Target, a DUF6795 domain-containing protein from Pirellulaceae (possibly a single domain of it): MSNYARSMTFLWLLVPLSLAFTGCGGNDSGLYQVKGRLTHQGEPIAGMMIFFVPENTGEHPESYATTDDEGHFEMKVVSTPGVAPGKHTVYVQDPAAVQGGKTSTAKSYLAVLKKYGSEKKSTFTITVEEDMPDLELKLD

Starting binder, a nanobody (VHH): DVQLQASGGGSVQAGGSLRLSCVASQNIFSIALVGWYRQVPGSQRERVALIIGEYIFYAGSVEGRFTISRDNAKNSIYLQMNNLKPEDSAVYYCRADLLGVYWGQGTQVTVSS

Predicted complex (target, then binder):
């Protein structure tokens, strides 16, 4: 009688602990975290705006980010971190180049803009089905 | 709940101008990703112009001819369309992205040659 009761209690406690590690894995906003670094041929791309345009754009918001000096980014919908689930087209823009103020002559920067610099030019897609906390976004 | 109401479409001859307006029921345009889209029957909606914070982006086909603007005091965004071409004929929609996606009703623009 006593040995049976001790065994049952021990097993029961282990099961709840496993579920606790997977508890609130979902996000309250319906978005998945997407963080990473933007590169071209291994070189980080700084100061570039990234867009994730959902395939189902009528129902899902677009996400964007701007890369820091080391090429790191975190995608967000306005002020909320995250990306809507599903397939997205990825493209980039130089925010200063649209206004004619910045002149970058870096070959890697220009190559990325030439190939990925609009939604219509870009063929790069990514499917977001879970958090991506360490994405290397390779725009080669 | 946010509602967007677009207006200002109509018929014009090539080379003419139109100004579209979109009014929000709440003061959201200062914090939202906002833009204008257009759709020709049988095609997907195409982004025409976009405001993100202080940055403005245009589709290449309209750059230099179209101007998006925002008046936060009136809860409004506008699309000034100059030097219109027959290929600009479409239903135009305003859109705002917060956590949800909000669309205005379409407004028809027809440009005759």
């Amino acid at each position: 009688m006593s040995n049976y009761a001790r065994s049952m209690t021990f097993l029961w406690l282990l099961v709840p602990l496993s579920l606790a590690f997977t508890g609130c894995g979902g996000n309250d906003s319906g978005l998945y975290q997407v963080k990473g670094r933007l590169t071209h041929q291994g070189e980080p791309i700084a100061g570039m705006m990234i867009f994730f345009v959902p395939e189902n754009t009528g129902e899902h918001p677009e996400s964007y980010a701007t890369t820091d000096d080391e090429g790191h980014f975190e995608m967000k919908v306005v002020s909320t971190p995250g990306v809507a689930p599903g397939k997205h087209t990825v493209y980039v823009q130089d925010p200063a180049a649209v206004q004619g103020g910045k002149t970058s002559t870096a070959k890697s920067y220009l190559a990325v803009l030439k190939k990925y610099g609009s939604e219509k030019k870009s063929t790069f897609t990514i499917t977001v089905e879970e958090d991506m906390p360490d994405l290397e976004l390779k725009l080669d | 709940d946010v509602q967007l109401q677009a207006s200002g479409g109509g018929s014009v001859q090539a080379g003419g101008s139109l100004r579209l307006s979109c009014v929000a029921s709440q003061n959201i345009f200062s914090i939202a990703l906002v833009g204008w889209y257009r759709q020709v029957p049988g095609s997907q909606r195409e982004r025409v112009a976009l405001i993100i914070g202080e940055y403005i982006f245009y589709a290449g086909s309209v750059e230099g001819r179209f101007t998006i603007s925002r008046d936060n005091a009136k809860n409004s965004i506008y699309l000034q369309m100059n030097n219109l071409k027959p290929e600009d004929s479409a239903v135009y929609y305003c859109r705002a992205d917060l956590l949800g996606v909000y669309w205005g009703q379409g407004t028809q623009v027809t440009v005759s040659s």

The target site comprised a strand surface (Met49, Phe51, Tyr64, Tyr91, Gln93), helical residues (Pro95, Val98, Gln99) and loops, notably Thr57 to Glu62 and Val77 to Thr80. The nanobody's CDR2 lay against the strand and helical residues, CDR1 touched target Tyr64, and CDR3 met the loops. Binder framework residues Tyr37 and Arg47 engaged target Glu62.

Residues are numbered sequentially along each chain, not by an antibody scheme. All structures and binding effects were computed rather than measured, and may be mistaken.

## Design 1

The pair p.Leu33Met + p.Ile52Leu outperformed the starting nanobody in silico. In CDR1, the flexible Met33 rested against target Glu62, whereas leucine had met Tyr64. In CDR2, Leu52 kept isoleucine's contacts with target Phe51 and Tyr64. A better steric fit is plausible, but neither mutation was isolated. Both were carried forward.

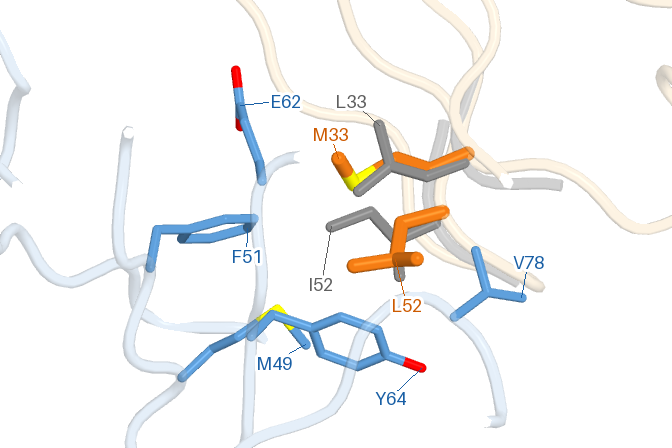
Binder p.Leu33Met + p.Ile52Leu, with old side chains in gray, new ones in orange and target residues, including Phe51, Glu62 and Tyr64, in blue. Here and below, any dashes link polar atoms that lie close in one sampled model; some don't hold up in repeat predictions, and the text doesn't count them.

## Design 2

In CDR3, p.Asp97Leu ranked far worse than the best design so far. Aspartate had touched target Pro61 and hydrogen-bonded to the Glu62 backbone. With leucine, the nanobody could not be placed reliably, perhaps because a hydrocarbon side chain cannot supply that bond.

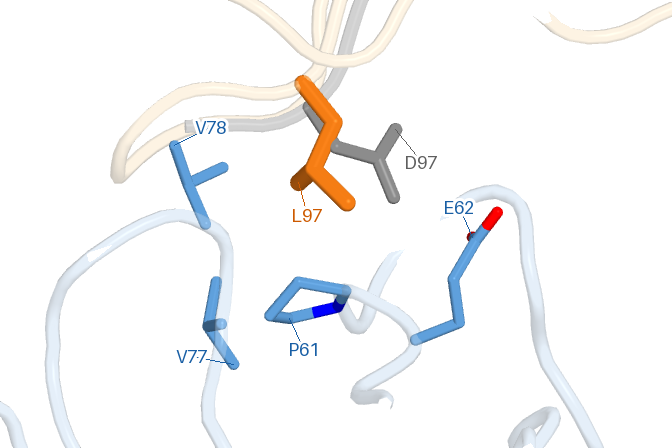
Binder p.Asp97Leu with target Pro61, Glu62, Val77 and Val78.

## Design 3

Predicted binding was reduced by p.Leu50Arg + p.Asp97Leu. In CDR2, Arg50 preserved leucine's contact with target Phe51 and added hydrogen bonds to Tyr91 and Gln93. Binder Leu97 lay among target Pro61, Glu62, Val77 and Val78 without aspartate's backbone bond. New salt bridges formed elsewhere, but binder Tyr37 lost its bond to target Glu62, and binder Arg95 its bond to the His60 backbone. The gains apparently offered only partial compensation.

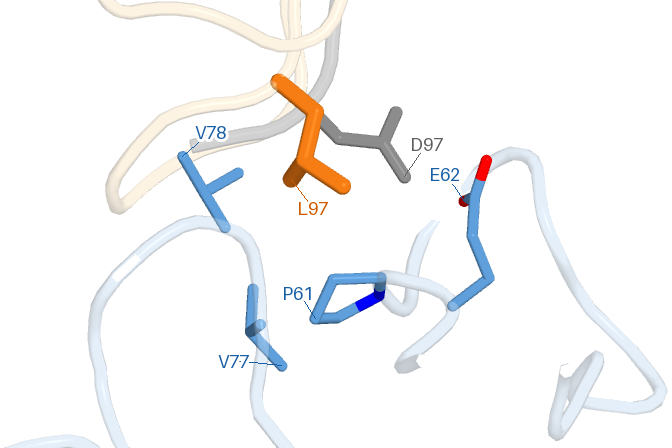
Binder p.Asp97Leu beside target Pro61, Glu62, Val77 and Val78.

## Design 4

The CDR3 mutations p.Arg95His + p.Leu99Lys had a strongly negative predicted effect. Arg95 had bonded to the backbone of target Thr57 and His60, while Leu99 had touched target Thr80. Histidine may lack the necessary reach, and lysine adds a charge, but no dependable complex emerged to support either explanation.

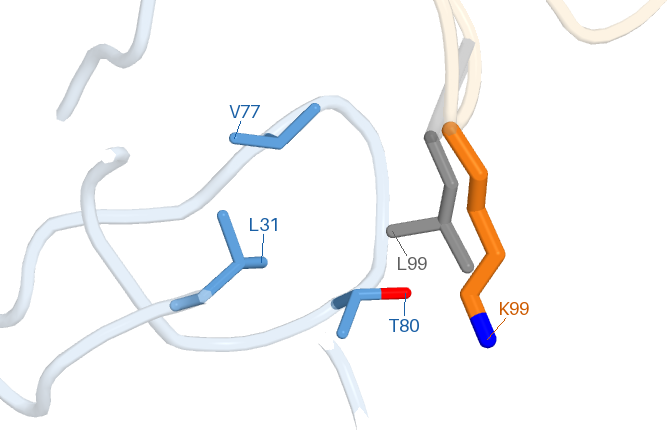
Binder p.Leu99Lys with target Leu31, Val77 and Thr80.

## Design 5

With p.Leu50Val + p.Leu52Asn + p.Glu54Leu in CDR2, the nanobody greatly underperformed in silico. Both leucines had contacted target Phe51, Leu52 also reaching Tyr64, while Glu54 had only grazed target Gln99. The new binding mode was uncertain; smaller or more polar side chains may have covered the aromatic surface poorly.

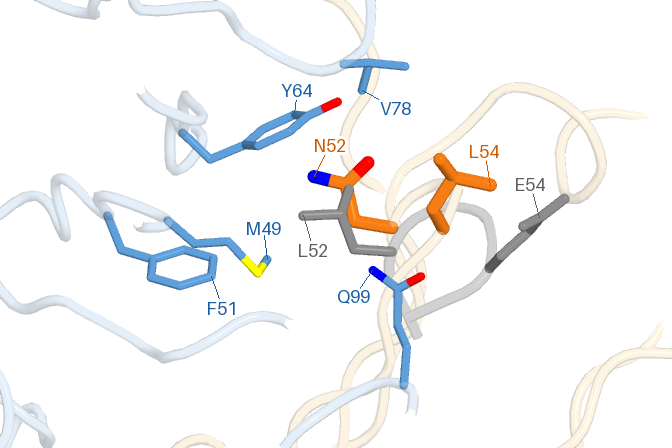
Binder p.Leu52Asn + p.Glu54Leu with target Phe51, Tyr64 and Gln99.

## Design 6

The combination p.Asp97Asn + p.Val101His was expected to reduce affinity sharply. In CDR3, Asp97 had bonded to the target Glu62 backbone, and Val101 had lain along target Glu59, His60 and Pro61. Asparagine can still form hydrogen bonds, so histidine's bulk may have contributed, but without a reliable placement the cause remained open.

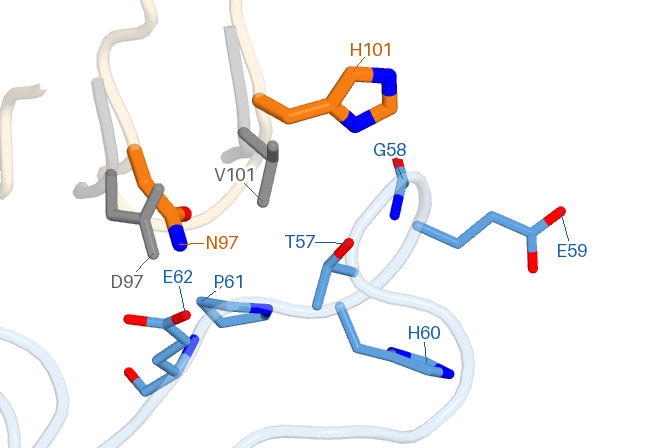
Binder p.Asp97Asn + p.Val101His with the target loop from Thr57 to Glu62.

## Design 7

On its own, p.Asp97Gln improved predicted binding. Glutamine kept the contact with target Pro61 and the Glu62 backbone bond, and also nestled against Glu62. Binder Arg95 gained a salt bridge to Glu62, while binder Met33 and Leu99 reached target Phe51 and Val77, respectively. Removing a negative charge beside an acidic residue while preserving the bond probably helped. This became the best design so far.

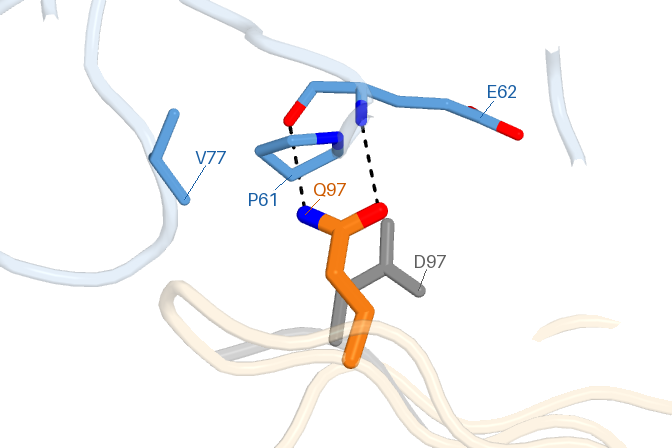
Binder p.Asp97Gln with target Pro61, Glu62 and Val77.

## Design 8

The mutation p.Val101Glu ranked far worse. Valine's contacts with target His60 and Pro61 gave way to contact with Gly58 and a bond to its backbone, and binder Met33 left target Phe51. The new bond seemingly could not offset lost nonpolar contact and an added negative charge near an acidic loop.

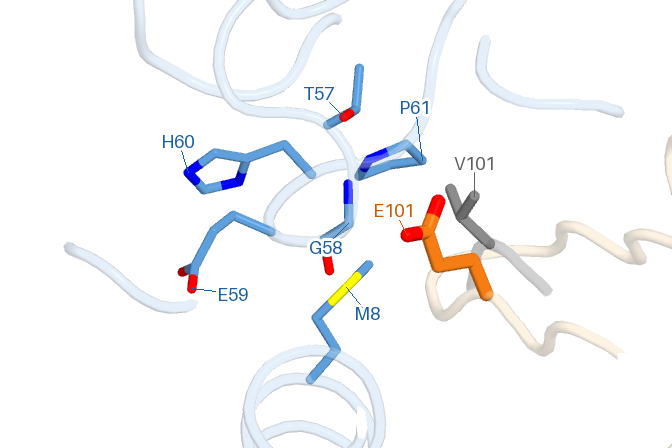
Binder p.Val101Glu with target Gly58, Glu59, His60 and Pro61.

## Design 9

Predicted binding fell steeply with p.Leu52Ala + p.Glu54Ile + p.Leu99Phe. Previously, binder Leu52 had met target Phe51 and Tyr64, Glu54 had brushed Gln99, and Leu99 had touched Val77 and Thr80. No trustworthy arrangement was obtained, so a gap left by alanine or crowding by phenylalanine remained conjecture.

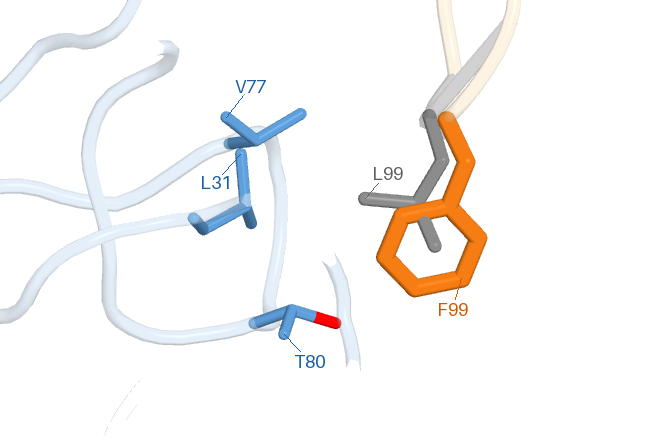
Binder p.Leu99Phe with target Leu31, Val77 and Thr80.

## Design 10

Together, p.Ile31Val + p.Ile56Leu + p.Leu99Gln underperformed by a wide margin in silico. Binder positions 31 (CDR1) and 56 (CDR2) stayed in marginal contact with target Val78 and Val98, respectively. Gln99 exchanged leucine's packing against target Val77 and Thr80 for a hydrogen bond to Thr80. That exchange was the likeliest cause, although it was not isolated.

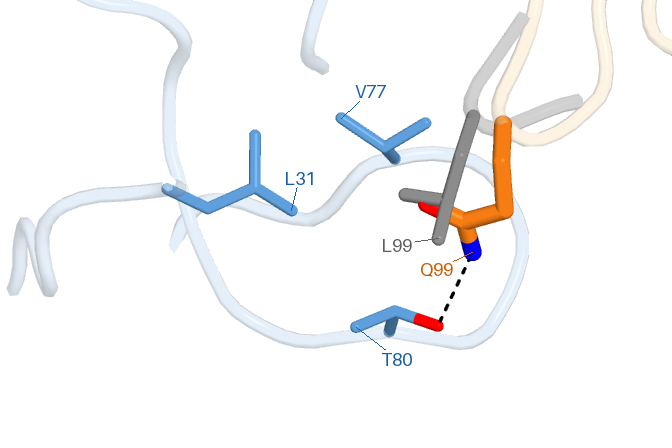
Binder p.Leu99Gln with target Leu31, Val77 and Thr80.

## Design 11

For p.Met33Tyr in CDR1, the predicted effect was negative. Tyrosine retained methionine's contacts with target Phe51 and Glu62 and added a hydrogen bond to Glu62. These contacts did not explain the decline; the rigid ring may have fitted less comfortably.

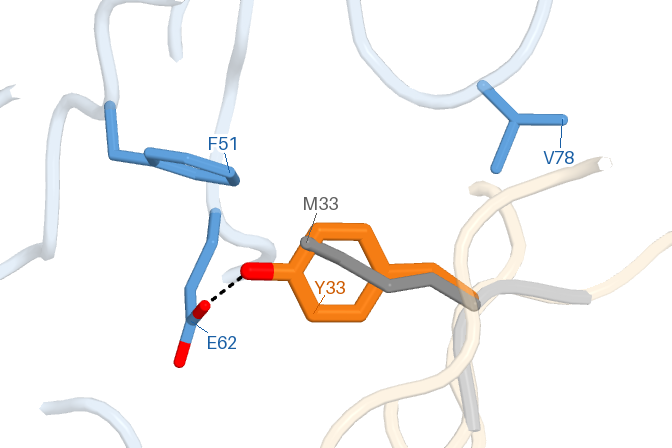
Binder p.Met33Tyr with target Phe51, Glu62 and Val78.

## Design 12

Predicted binding was essentially unchanged by p.Leu52Val. Valine maintained the CDR2 contacts with target Phe51 and Tyr64 and added Met49, while binder Met33 also reached Tyr64. The position appeared to tolerate a somewhat smaller aliphatic residue, but leucine was retained.

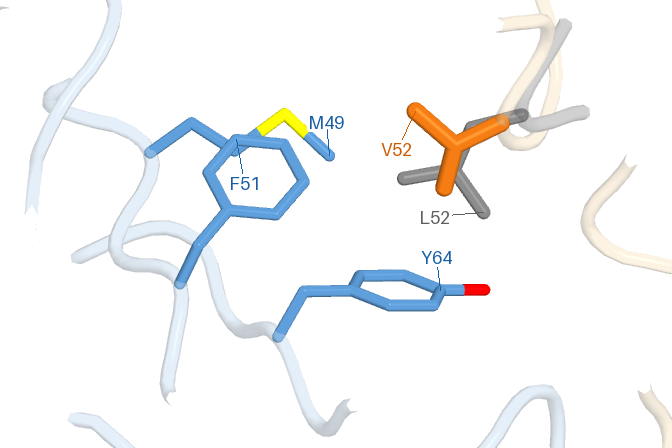
Binder p.Leu52Val with target Met49, Phe51 and Tyr64.

## Design 13

The CDR2 set p.Glu54Asp + p.Ile56Trp + p.Phe57Glu ranked better. Formerly peripheral, positions 54 and 56 now engaged target Gln99, Asp54 through a backbone hydrogen bond and Trp56 by packing. Glu57 gave up phenylalanine's contacts with target Met49, Phe51, Gln93 and Val98 to touch and hydrogen-bond with Tyr91, whose hydroxyl suits a carboxylate. Binder Tyr55 took over contact with Phe51 from Leu52, possibly making up for the missing ring. No single mutation could be credited, and all were carried into the new best design so far.

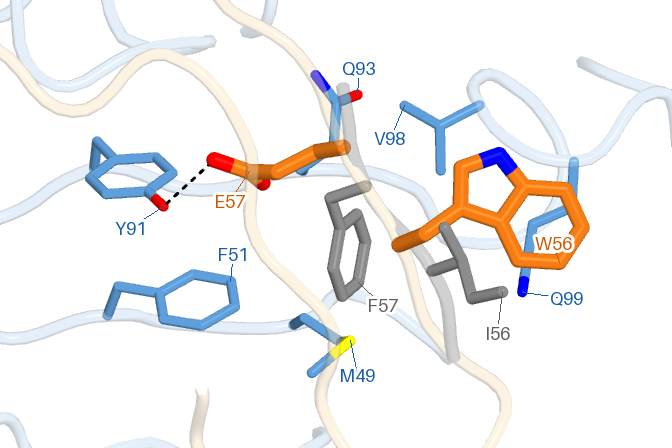
Binder p.Ile56Trp + p.Phe57Glu with target Phe51, Tyr91, Val98 and Gln99.

## Design 14

A large loss of affinity was predicted for p.Arg95Thr + p.Gln97Ile. Thr95 made no lasting target contact, forfeiting arginine's bonds to the Thr57 and His60 backbone and its Glu62 salt bridge. Ile97 touched target Pro61 but no longer Glu62. Losing the polar attachment of CDR3 to this loop probably accounted for the result.

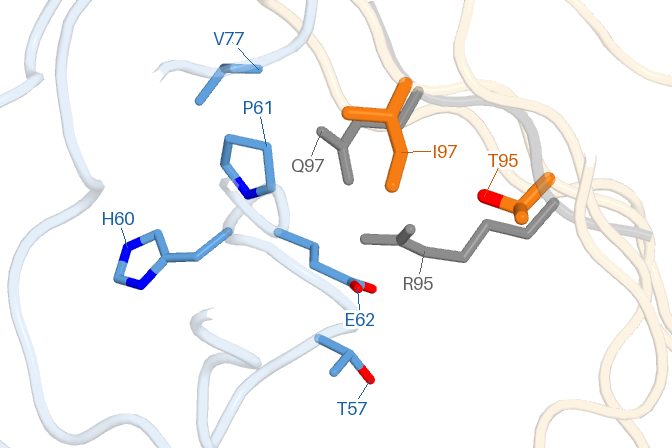
Binder p.Arg95Thr + p.Gln97Ile with target Thr57, His60, Pro61 and Glu62.

## Design 15

Restoring starting residues through p.Glu57Phe + p.Gln97Asp greatly reduced predicted binding. Phe57 recovered target Met49, Phe51, Gln93 and Val98 at the expense of the Tyr91 bond. Asp97 kept the backbone bond to target Glu62, but the salt bridge from binder Arg95 disappeared. This mirrored design 7, again suggesting that a negative charge at position 97 disfavors that bridge.

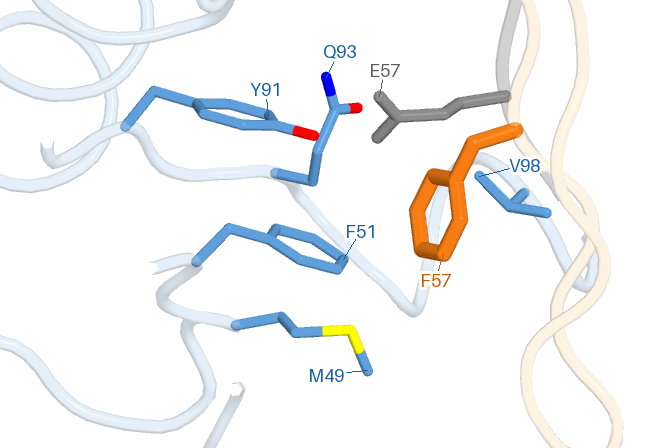
Binder p.Glu57Phe with target Met49, Phe51, Tyr91, Gln93 and Val98.

## Design 16

The nanobody carrying p.Tyr55Pro + p.Val101Leu ranked far worse. In CDR2, Tyr55 had spanned target Met49, Phe51, Pro95 and Val98, whereas proline held no stable contact, and its neighbors lost interactions with target Gln99 and Tyr91. Leu101 kept valine's contacts and added target Glu59, so disruption of CDR2 by proline seemed the more probable cause.

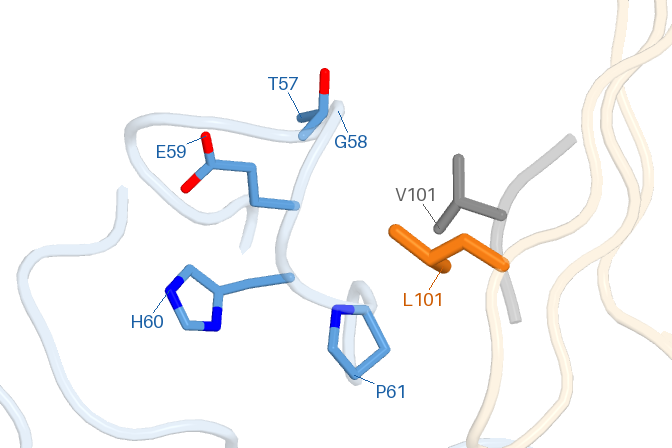
Binder p.Val101Leu with target Glu59, His60 and Pro61.

## Design 17

In CDR3, p.Arg95Phe + p.Gln97Tyr + p.Val101Met had a strongly negative predicted effect. Phe95 lost arginine's hold on the target loop, Tyr97 touched target Pro61 and Val77 without bonding to Glu62, and Met101 kept valine's contacts. The nanobody shifted, and its Met33 and Tyr37 lost their interactions with Glu62. Aromatic bulk apparently could not replace the polar network.

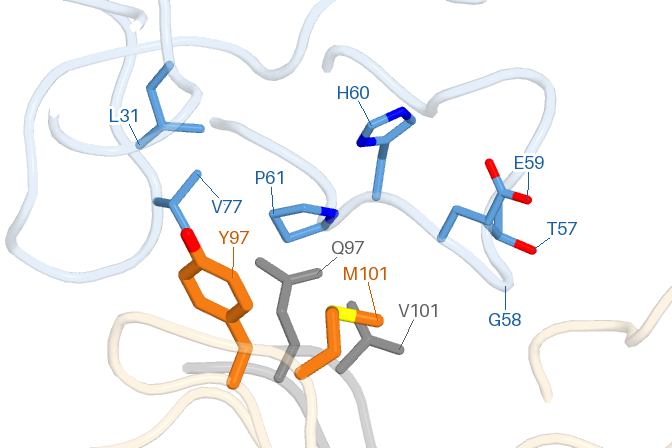
Binder p.Gln97Tyr + p.Val101Met with target His60, Pro61 and Val77.

## Design 18

The CDR2 pair p.Leu50Trp + p.Leu52Tyr heavily underperformed the best design so far in silico. Trp50 lost leucine's contact with target Phe51 and only skimmed Tyr91. Tyr52 stayed against target Tyr64 and reached Val78, bonding to its backbone. The larger rings may have fitted the strand surface poorly despite that bond.

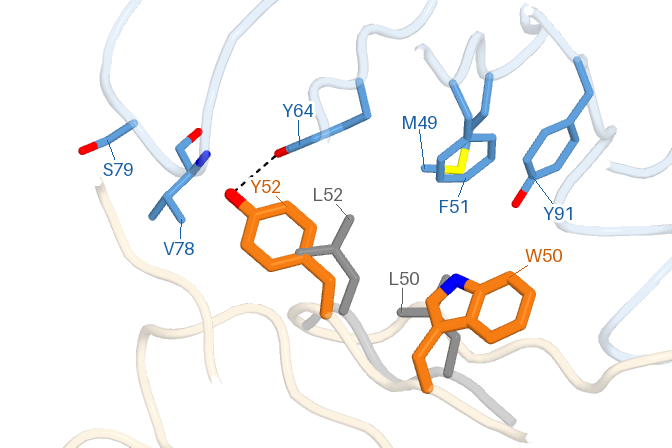
Binder p.Leu50Trp + p.Leu52Tyr with target Phe51, Tyr64, Val78 and Tyr91.

## Resulting nanobody

Design 13 was the best overall, with this sequence: DVQLQASGGGSVQAGGSLRLSCVASQNIFSIAMVGWYRQVPGSQRERVALILGDYWEYAGSVEGRFTISRDNAKNSIYLQMNNLKPEDSAVYYCRAQLLGVYWGQGTQVTVSS

It carried p.Leu33Met + p.Ile52Leu + p.Glu54Asp + p.Ile56Trp + p.Phe57Glu + p.Asp97Gln, ranked far better than the starting nanobody and had a confidently predicted interface.

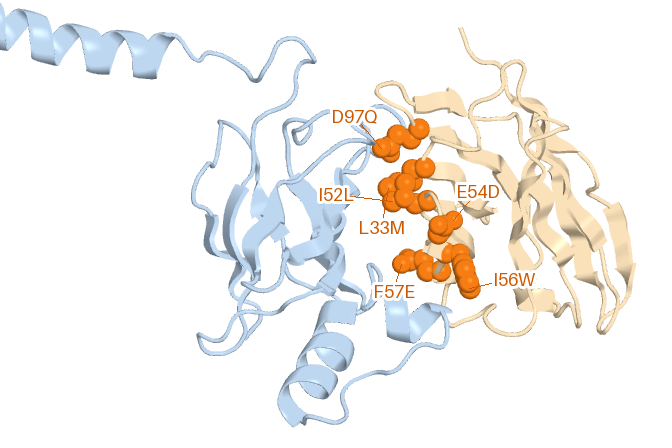
The whole final complex, with the target in pale blue, the binder in pale orange and side chains that differ from the start as orange spheres.

## What the predictions favored

At the target's Thr57 to Glu62 loop, the predictions favored a polar network: a long, positive Arg95 and a neutral, hydrogen-bonding Gln97 on the binder, supported by the unmutated framework residues Tyr37, Arg47 and Trp103. Nonpolar side chains flanked it, with flexible Met33, Val101 against target His60 and Pro61, and Leu99 against target Val77 and Thr80.

On the strands and helical residues, they favored medium-sized aliphatic residues at binder positions 50 and 52 and an aromatic Tyr55. Binder Asp54, Trp56 and Glu57 were favored as a group, engaging target Gln99 and Tyr91.

Single mutations argued against leucine or aspartate at binder position 97, glutamate at 101 and tyrosine at 33. Combined mutations argued, less specifically, against replacing Arg95 or Leu99, proline at 55, and large rings at 50 and 52. An added hydrogen bond did not by itself ensure better predicted binding, particularly where existing packing was lost.